Mutations in a minibinder against a putative ester cyclase

The target was a putative ester cyclase from Hyphomicrobiales, possibly a single domain of the full protein. Its binding site combined a largely hydrophobic stretch of β-strands, helices bearing nonpolar and charged side chains, and neighboring loops. All structures and outcomes here were predicted by computation, and none came from an experiment.

Target sequence: MNDTARNEQVVRQLYEYIQRNDAGGFAAVVSEKHTDHSNGRNGPAGFAQAVNNIHKAYSDLKSELQLIVASGDLVVAQWRETGVHTGQFFNLKPTNKPFEATGLNMYRVVDGKIVDSWISVDPRTIRAQQAAQAALEG

Starting binder sequence: LDFPKVKLTEEEEKEANEVYDKGKKKIIEYMLDSGNKEKAEEAKKILKGAFNYFKKYYFPFYLLFFR

The predicted pose of the binder on its target:
């Protein structure tokens, strides 16, 4: 398996751990020196905590990897997630209604482990969450 | 961390969508055209700019569903 194919597989494996909420699995694909440049959730422990928080907030979570492209040490992944918003997520109260999110992330992979990540969420996802929260007040 | 600040105007919402969509397109184009090294640095700048712009308006709504 060449380096770009290996790097792509590292990120595919990451998304399997995310889907299963597999806290112990992240160390296999995330470096202890990993830095998240968007949110500051660093290393395998940062990944595990953030993933667990989402699974606690959203039941029936389904993750879909819509596009994955590797070039050199970079891997870009377009993702889509659905579920039901049944728990507290930061200051967001549960709506008990379907949730959908999409975004694009970039990872840098060195020696089979993620050492950098950049996370983005489609702004339309954010606005839909704001609207759902406003509707709770009505 | 709290969910993002006050409601954006319609014009600001349009700008946020355009920045995100343009940044996404440029990054995907770079990744599919592995021979264009000059565009690689431009695409990284666009993505970094999009992340910083999102932090300004929609900061830390992070879905740490890493793929």
């Amino acid at each position: 398996m060449n380096d770009t194919a290996r790097n792509e597989q590292v990120v595919r494996q990451l998304y399997e751990y995310i889907q299963r909420n597999d806290a112990g699995g992240f160390a296999a694909v995330v470096s202890e020196k990993h830095t998240d440049h968007s949110n500051g959730r660093n290393g395998p422990a940062g990944f595990a905590q953030a993933v667990n928080n989402i699974h606690k907030a959203y039941s029936d979570l389904k993750s879909e990897l819509q596009l994955i492209v590797a070039s050199g040490d970079l891997v870009v992944a377009q993702w889509r997630e659905t579920g039901v918003h049944t728990g507290q997520f930061f200051n967001l109260k549960p709506t008990n209604k379907p949730f959908e999110a999409t975004g694009l992330n970039m990872y840098r992979v060195v020696d089979g482990k993620i050492v950098d990540s950049w996370i983005s969420v489609d702004p339309r996802t954010i606005r839909a969450q704001q609207a759902a929260q406003a509707a709770l007040e009505g | 961390l709290d969910f993002p600040k006050v409601k954006l105007t319609e014009e600001e919402e349009k700008e946020a969508n355009e920045v995100y969509d343009k940044g996404k397109k440029k990054i995907i184009e770079y990744m599919l055209d592995s021979g264009n090294k000059e565009k690689a640095e431009e695409a990284k700048k666009i993505l970094k700019g999009a992340f910083n712009y999102f932090k300004k308006y929609y900061f830390p709504f992070y879905l740490l569903f890493f793929r």

The binder had 67 residues and three helices. Its first helix ran from the target's Arg124 and Arg127 to the strands around Val69 and Val76, its second lay against target Trp118 and Pro123, and its third led into a short tail.

The first mutant, Asp21Ser/Tyr58Leu, severely underperformed the starting baseline in silico. Binder Asp21 had formed a salt bridge with target Arg124, while binder Tyr58 had rested against Pro123, Ile126 and Arg127 and hydrogen-bonded to the last. The mutant could not be placed reliably on the target. Losing partners for both arginines may have been responsible, but the mutations' effects could not be separated.

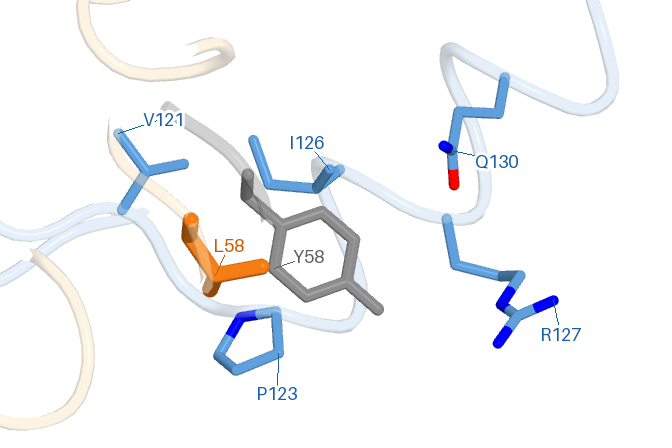
Tyr58Leu is shown with the old side chain in gray, the new one in orange, and target residues including Pro123, Ile126 and Arg127 in blue. These views use one predicted model apiece and draw its polar contacts as dashes; the discussion ignores those that don't recur across predictions.

Met31Phe was predicted to weaken binding. Near the end of the first helix, methionine had nestled against target Val69 through Ser71 and Leu74 through Val76. With phenylalanine the binder sat differently, and the ring met Leu74, Arg108 and Trp118. A flexible chain probably fitted this strand surface better than a rigid ring.

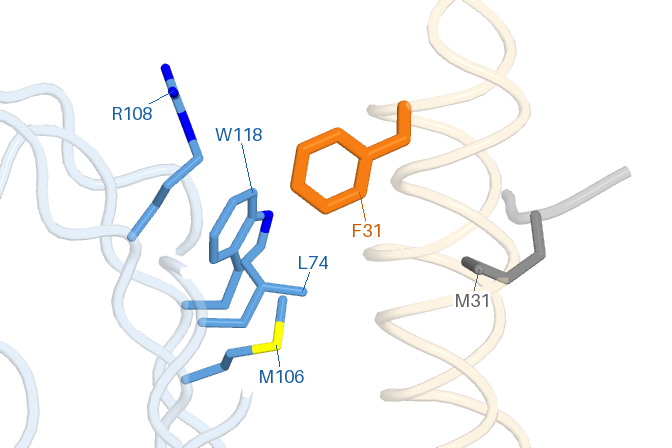
Met31Phe is shown near target Leu74, Arg108 and Trp118, with the old binder overlaid on the new pose.

The calculation disfavored Lys24Leu. Both side chains contacted target Leu104 from the first helix, so the more hydrophobic one found no new partner. Elsewhere, binder Phe65 gained contact with target Arg41, but binder Tyr20 lost its hydrogen bond to Ser120, suggesting an indirect cost.

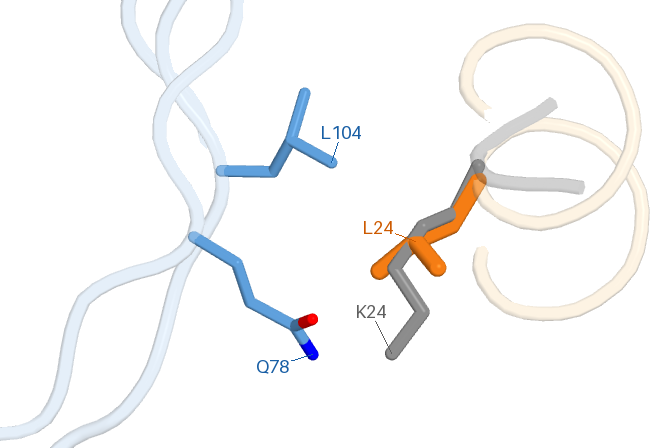
Lys24Leu is shown beside target Gln78 and Leu104.

Asp2Lys/Glu13Ala left predicted affinity about the same, and the baseline was retained. In the binder's opening loop, Lys2 only grazed target Asn91, which aspartate had lain against. In the first helix, Ala13 still touched target Arg127 but could not form glutamate's salt bridge, and binder Asn17 lost its hydrogen bond to that arginine. The salt bridge seemed dispensable in this combination.

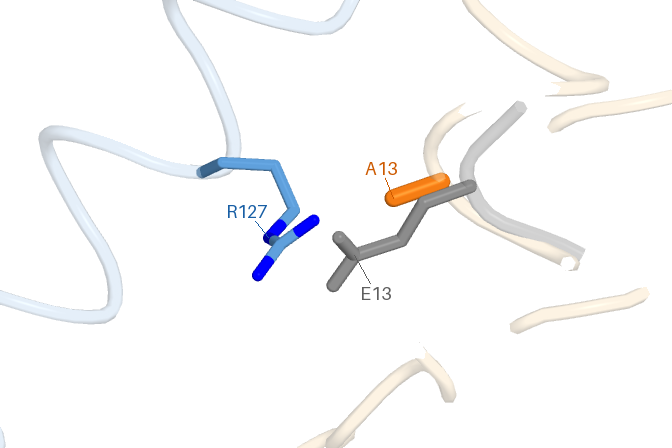
Glu13Ala is shown next to target Arg127.

Phe3Leu was expected to enhance affinity and became the new baseline. Phenylalanine in the opening loop had contacted target Leu92, Ile126, Gln129 and Gln130, with a backbone hydrogen bond to Asn91. Leucine merely brushed Asn91, so local contacts did not explain the gain. Binder Tyr62 did acquire a hydrogen bond to the backbone of target Ile119, and perhaps the smaller residue let the third helix settle differently.

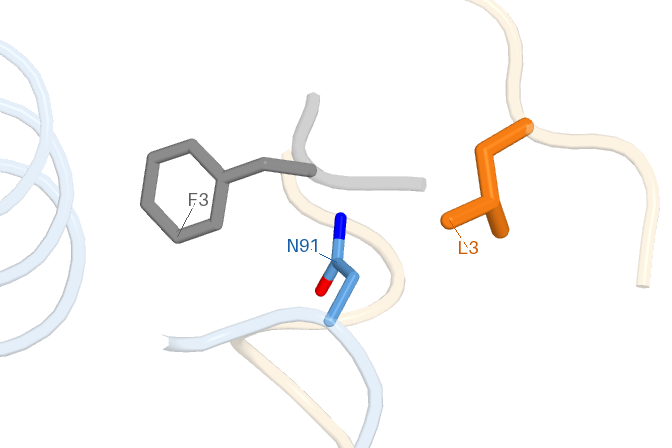
Phe3Leu is shown near target Asn91, with the old binder overlaid on the new pose.

Against this baseline, Leu3Met/Lys55Arg was computed to be unfavorable. Methionine reached target Leu92 and Gln130, where leucine had hardly engaged the target, while position 55 in the second helix remained at the edge of contact with Ser38. Binder Tyr62 lost its bond to Ile119, and binder Phe61 and Phe65 lost contact with Gln130 and Val121, respectively. Packing at the opening loop may have come at the expense of the other end of the chain.

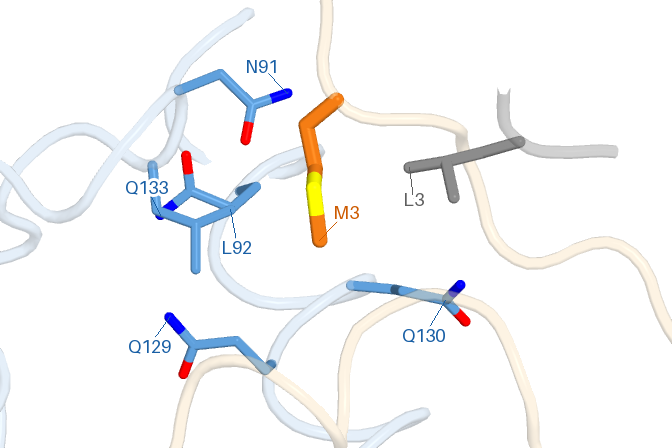
Leu3Met is shown near target Leu92 and Gln130, with the old binder overlaid on the new pose.

Lys55Arg alone probably underperformed in silico. Unlike lysine, arginine now lay against target Ser38 and hydrogen-bonded to its backbone. Other contacts appeared too, although binder Phe54 left target Pro123 and met Ser120. Added contacts thus brought no evident benefit, and the preceding loss could not be assigned to methionine alone.

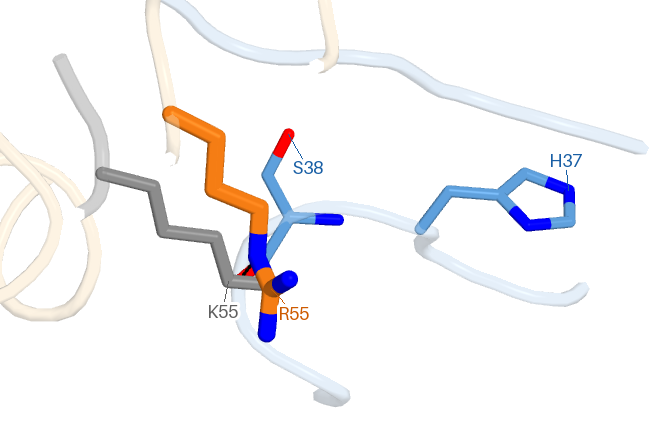
Lys55Arg is shown near target His37 and Ser38, with the old binder overlaid on the new pose.

Tyr20His/Leu64Arg was predicted to weaken binding greatly. In the first helix, histidine kept tyrosine's contacts with target Asp122 and Pro123 but lost Val121. In the third, Leu64 had skimmed target Phe89, whereas arginine lay against Phe90. A smaller ring at one position and a charge beside nonpolar residues at the other were both plausible costs.

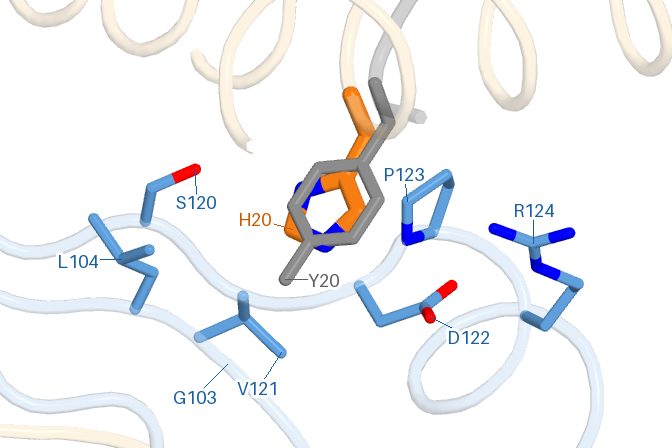
Tyr20His is shown among target residues including Val121, Asp122 and Pro123.

Asn17Asp/Tyr20Trp was disfavored by the calculation. In the first helix, Asp17 replaced a hydrogen bond to target Arg127 with a salt bridge. Tryptophan kept tyrosine's contacts and extended to target Gly103, Leu104 and Ser120. Both changes looked attractive locally and did not explain the outcome, though binder Tyr62 lost its bond to Ile119.

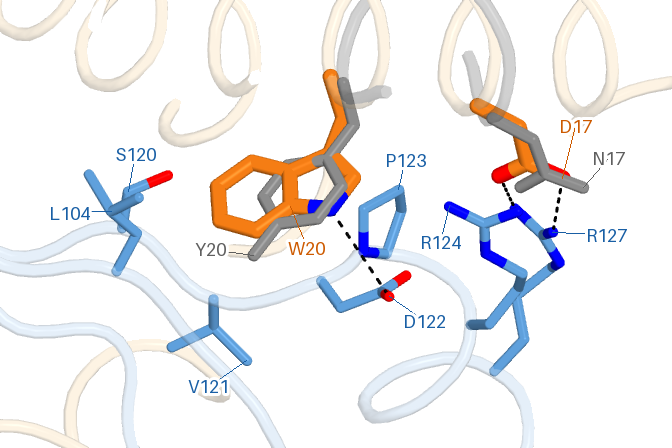
Asn17Asp/Tyr20Trp is shown with target residues including Leu104, Ser120, Pro123 and Arg127.

Lys48Glu was expected to reduce affinity sharply. Lysine in the second helix had lain against target Trp118, which glutamate scarcely reached, and the bond from binder Tyr62 to Ile119 again disappeared. Lysine offers an aromatic ring a long hydrocarbon stem and a positive tip, so a shorter, negatively charged side chain was likely a poor substitute.

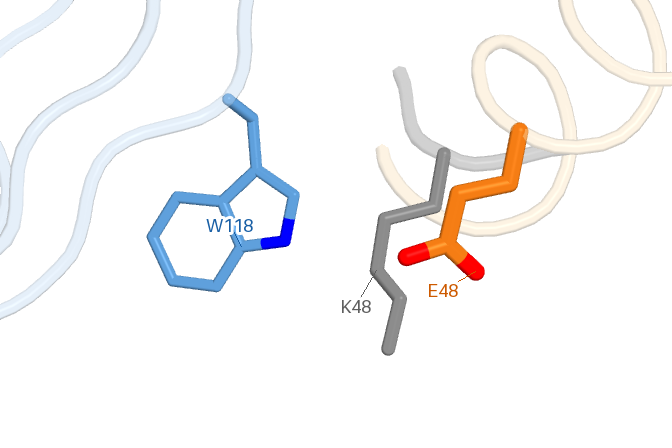
Lys48Glu is shown beside target Trp118.

Lys44Ala/Leu64Phe was computed to be highly unfavorable. In the second helix, Lys44 had spanned target Met106 and Trp118. Alanine kept only Trp118, and binder Lys48 lost its contact with that ring. Phe64 engaged target Phe89 and Phe90 more fully than leucine had. Thinner packing around Trp118 offered one explanation, but a cost from the bulkier Phe64 could not be excluded.

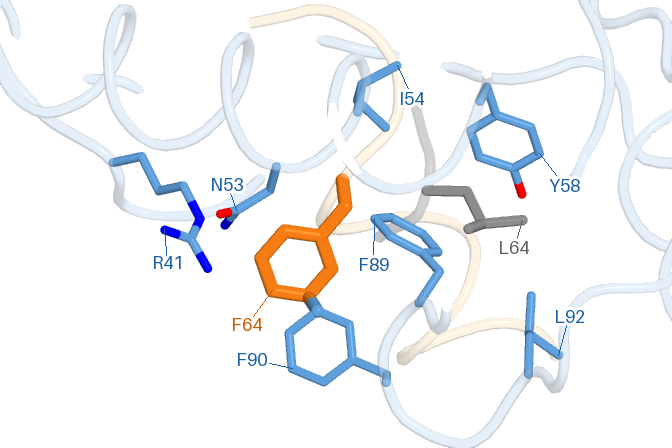
Leu64Phe is shown among target residues including Phe89 and Phe90.

On its own, Asn17Asp underperformed the baseline in silico. Aspartate again kept contact with target Arg124 and turned the hydrogen bond to Arg127 into a salt bridge. However, binder Lys48 came away from Trp118, and binder Lys44 approached the like-charged target Arg108. Those shifts, or the cost of stripping water from a carboxylate, may have outweighed the new charge pair.

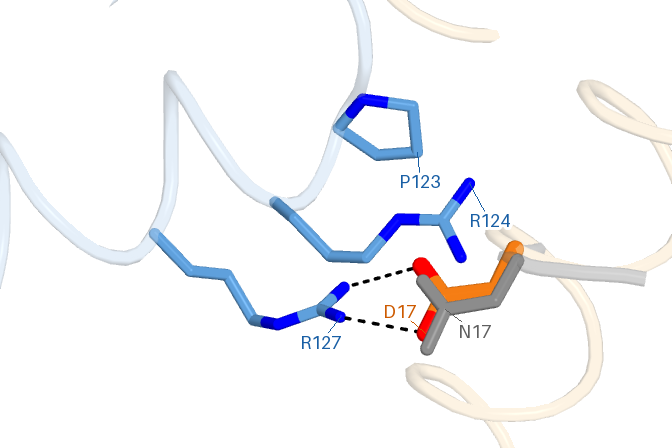
Asn17Asp is shown near target Pro123, Arg124 and Arg127.

Phe54Ile was predicted to weaken binding. Either residue touched target Pro123 from the second helix, but despite some new packing elsewhere, binder Lys48 lost Trp118 and binder Tyr62 lost its bond to Ile119. Aromatic rings stack well on proline, and the branched isoleucine may have seated this helix less well.

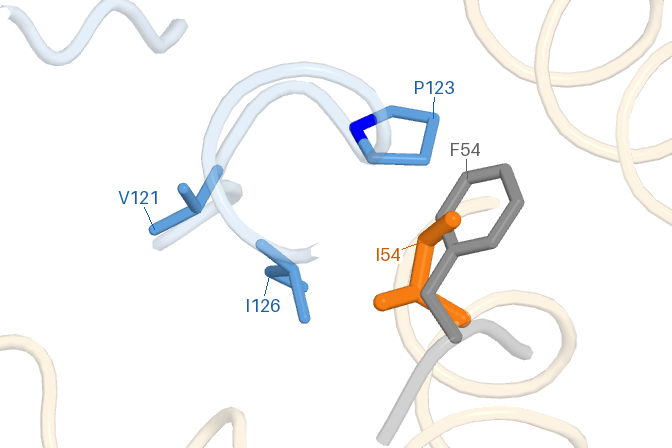
Phe54Ile is shown with target Val121, Pro123 and Ile126.

Ala50Met/Arg67Phe was predicted to strengthen binding and joined Phe3Leu in the baseline. At the binder's C-terminus, arginine had contacted target Ile18 and Trp79 and formed a salt bridge with Glu81. Phenylalanine instead settled among target Ile18, Ala50, Val51 and Ile54, with its backbone hydrogen-bonded to Asn105. Binder Tyr62 also gained a bond to the backbone of Val121. In the second helix, Met50 just reached target Ser120, where alanine had made no steady contact. Filling the hydrophobic pocket was a plausible source of the gain, although neither mutation was tested alone.

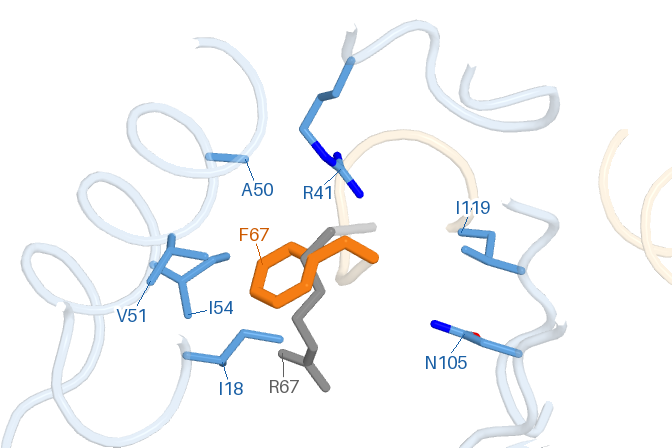
Arg67Phe is shown among target residues including Ile18, Ala50, Val51, Ile54 and Asn105.

Phe67Leu was computed to be roughly neutral and was not carried forward. Leucine kept target Ala50 and picked up Phe47, giving up the ring's other contacts and the backbone bond to Asn105. This region apparently accepted more than one nonpolar shape.

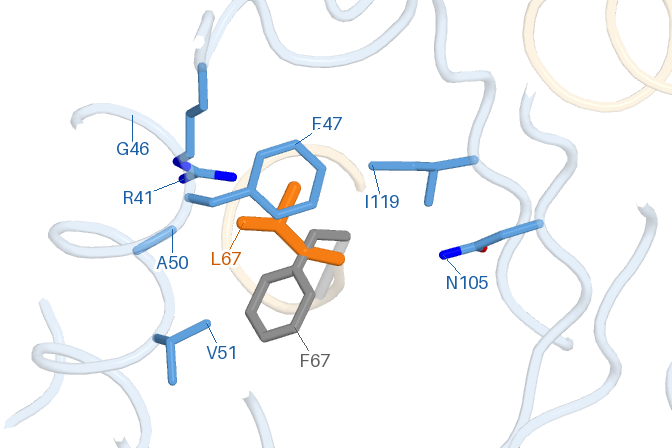
Phe67Leu is shown with target residues including Phe47, Ala50 and Val51.

Lys24Asn/Phe67Val performed about as well as the baseline in silico and did not replace it. Asn24 preserved lysine's contact with target Leu104. Val67 traded phenylalanine's partners for target Arg41 and Phe47, with a backbone hydrogen bond to Tyr107. Unless the two effects cancelled, the tail could accommodate a smaller hydrophobic residue, and position 24 tolerated a neutral polar one.

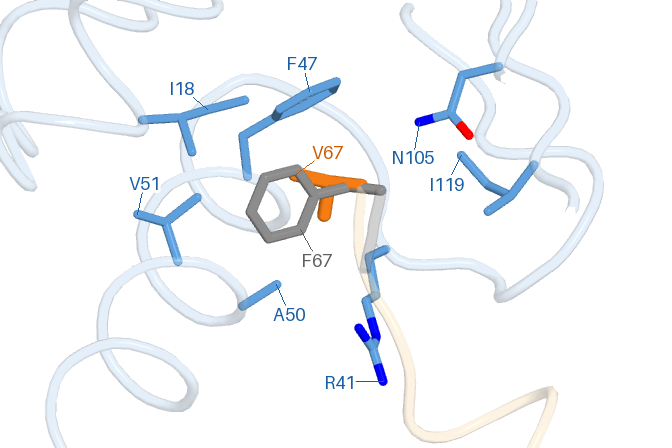
Phe67Val is shown near target residues including Arg41 and Phe47.

Leu63Tyr/Phe65Leu made little difference to expected affinity, leaving the baseline in place. In the third helix, Leu63 had only grazed target Ser38 and Asn39, while Tyr63 made a backbone hydrogen bond to Asn39. In the tail, Phe65 had bonded to Asn39 through its own backbone and contacted target Leu92, Ile126 and Gln129, whereas leucine met Phe89. This end of the binder seemed able to exchange one set of contacts for another.

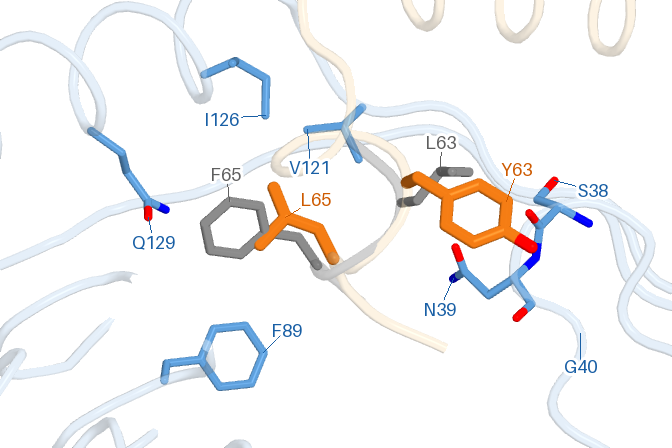
Leu63Tyr/Phe65Leu is shown with target residues including Asn39, Phe89, Ile126 and Gln129.

The calculation neither favored nor disfavored Asn36Gln/Lys48Val, and it was not kept. Loop position 36 stayed marginal to target Ser71, and Val48 maintained lysine's packing against Trp118. Set beside Lys48Glu, this suggested that position 48 depended more on nonpolar contact, or on avoiding negative charge, than on being positive.

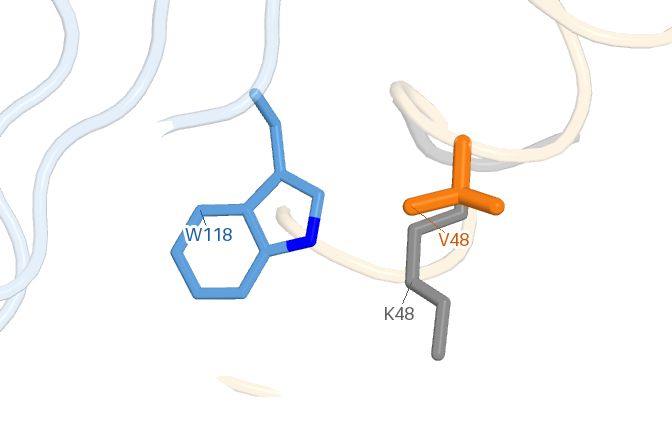
Lys48Val is shown beside target Trp118.

Asn36Leu/Tyr58Gln was expected to reduce affinity. Leu36 made fuller contact with target Ser71, but binder Gly35 lost its backbone hydrogen bond to that serine. Gln58 kept target Ile126 and exchanged tyrosine's Pro123 and Arg127 contacts for Ser120 and Val121, bonding to the latter's backbone. Binder Tyr20 gained hydrogen bonds, while binder Lys44 lost Met106 and Trp118. Either mutation could have been responsible, although both mutants lacking Tyr58 fared poorly.

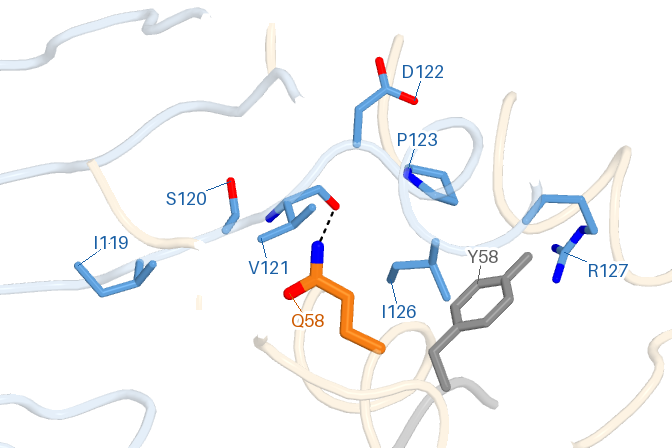
Tyr58Gln is shown among target residues including Ser120, Val121, Pro123, Ile126 and Arg127.

The best design overall was Phe3Leu/Ala50Met/Arg67Phe, which far outperformed the starting binder in silico and had a confidently predicted interface.

Final binder sequence: LDLPKVKLTEEEEKEANEVYDKGKKKIIEYMLDSGNKEKAEEAKKILKGMFNYFKKYYFPFYLLFFF

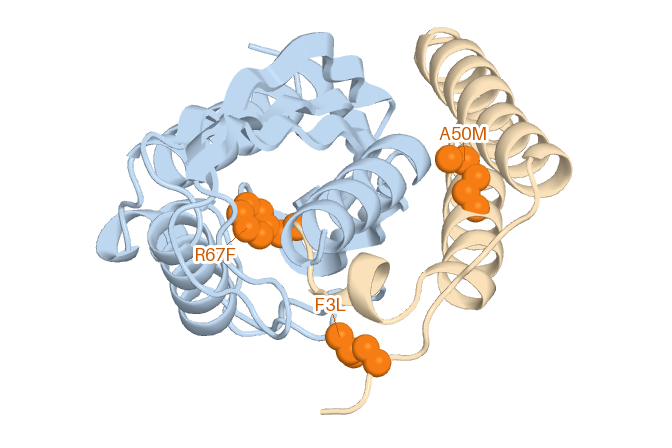
The whole final complex is shown with the target in pale blue, the binder in pale orange, and the Phe3Leu/Ala50Met/Arg67Phe side chains as orange spheres.

Taken together, the predictions favored a binder that covered the target's strands with flexible or aliphatic side chains and surrounded its Pro123 with aromatic ones. On the strands, that meant binder Met31 against Val69 and Val76, Lys44 across Met106 and Trp118, and lysine or valine at position 48 against Trp118. Around Pro123, it meant binder Tyr20, Phe54 and Tyr58, with neutral Asn17 and acidic Asp21 meeting target Arg127 and Arg124. The evidence for positions 20, 21, 44 and 58 came only from double mutants. At the binder's ends, the calculations preferred leucine over phenylalanine at position 3 and, alongside Met50, a nonpolar residue at 67, where phenylalanine, leucine and valine all appeared acceptable.

The predictions argued against glutamate at binder position 48 most strongly among single mutations, and also against aspartate at 17, leucine at 24, phenylalanine at 31, isoleucine at 54 and probably arginine at 55. They favored the fit of the whole interface over any one added salt bridge or enlarged side chain.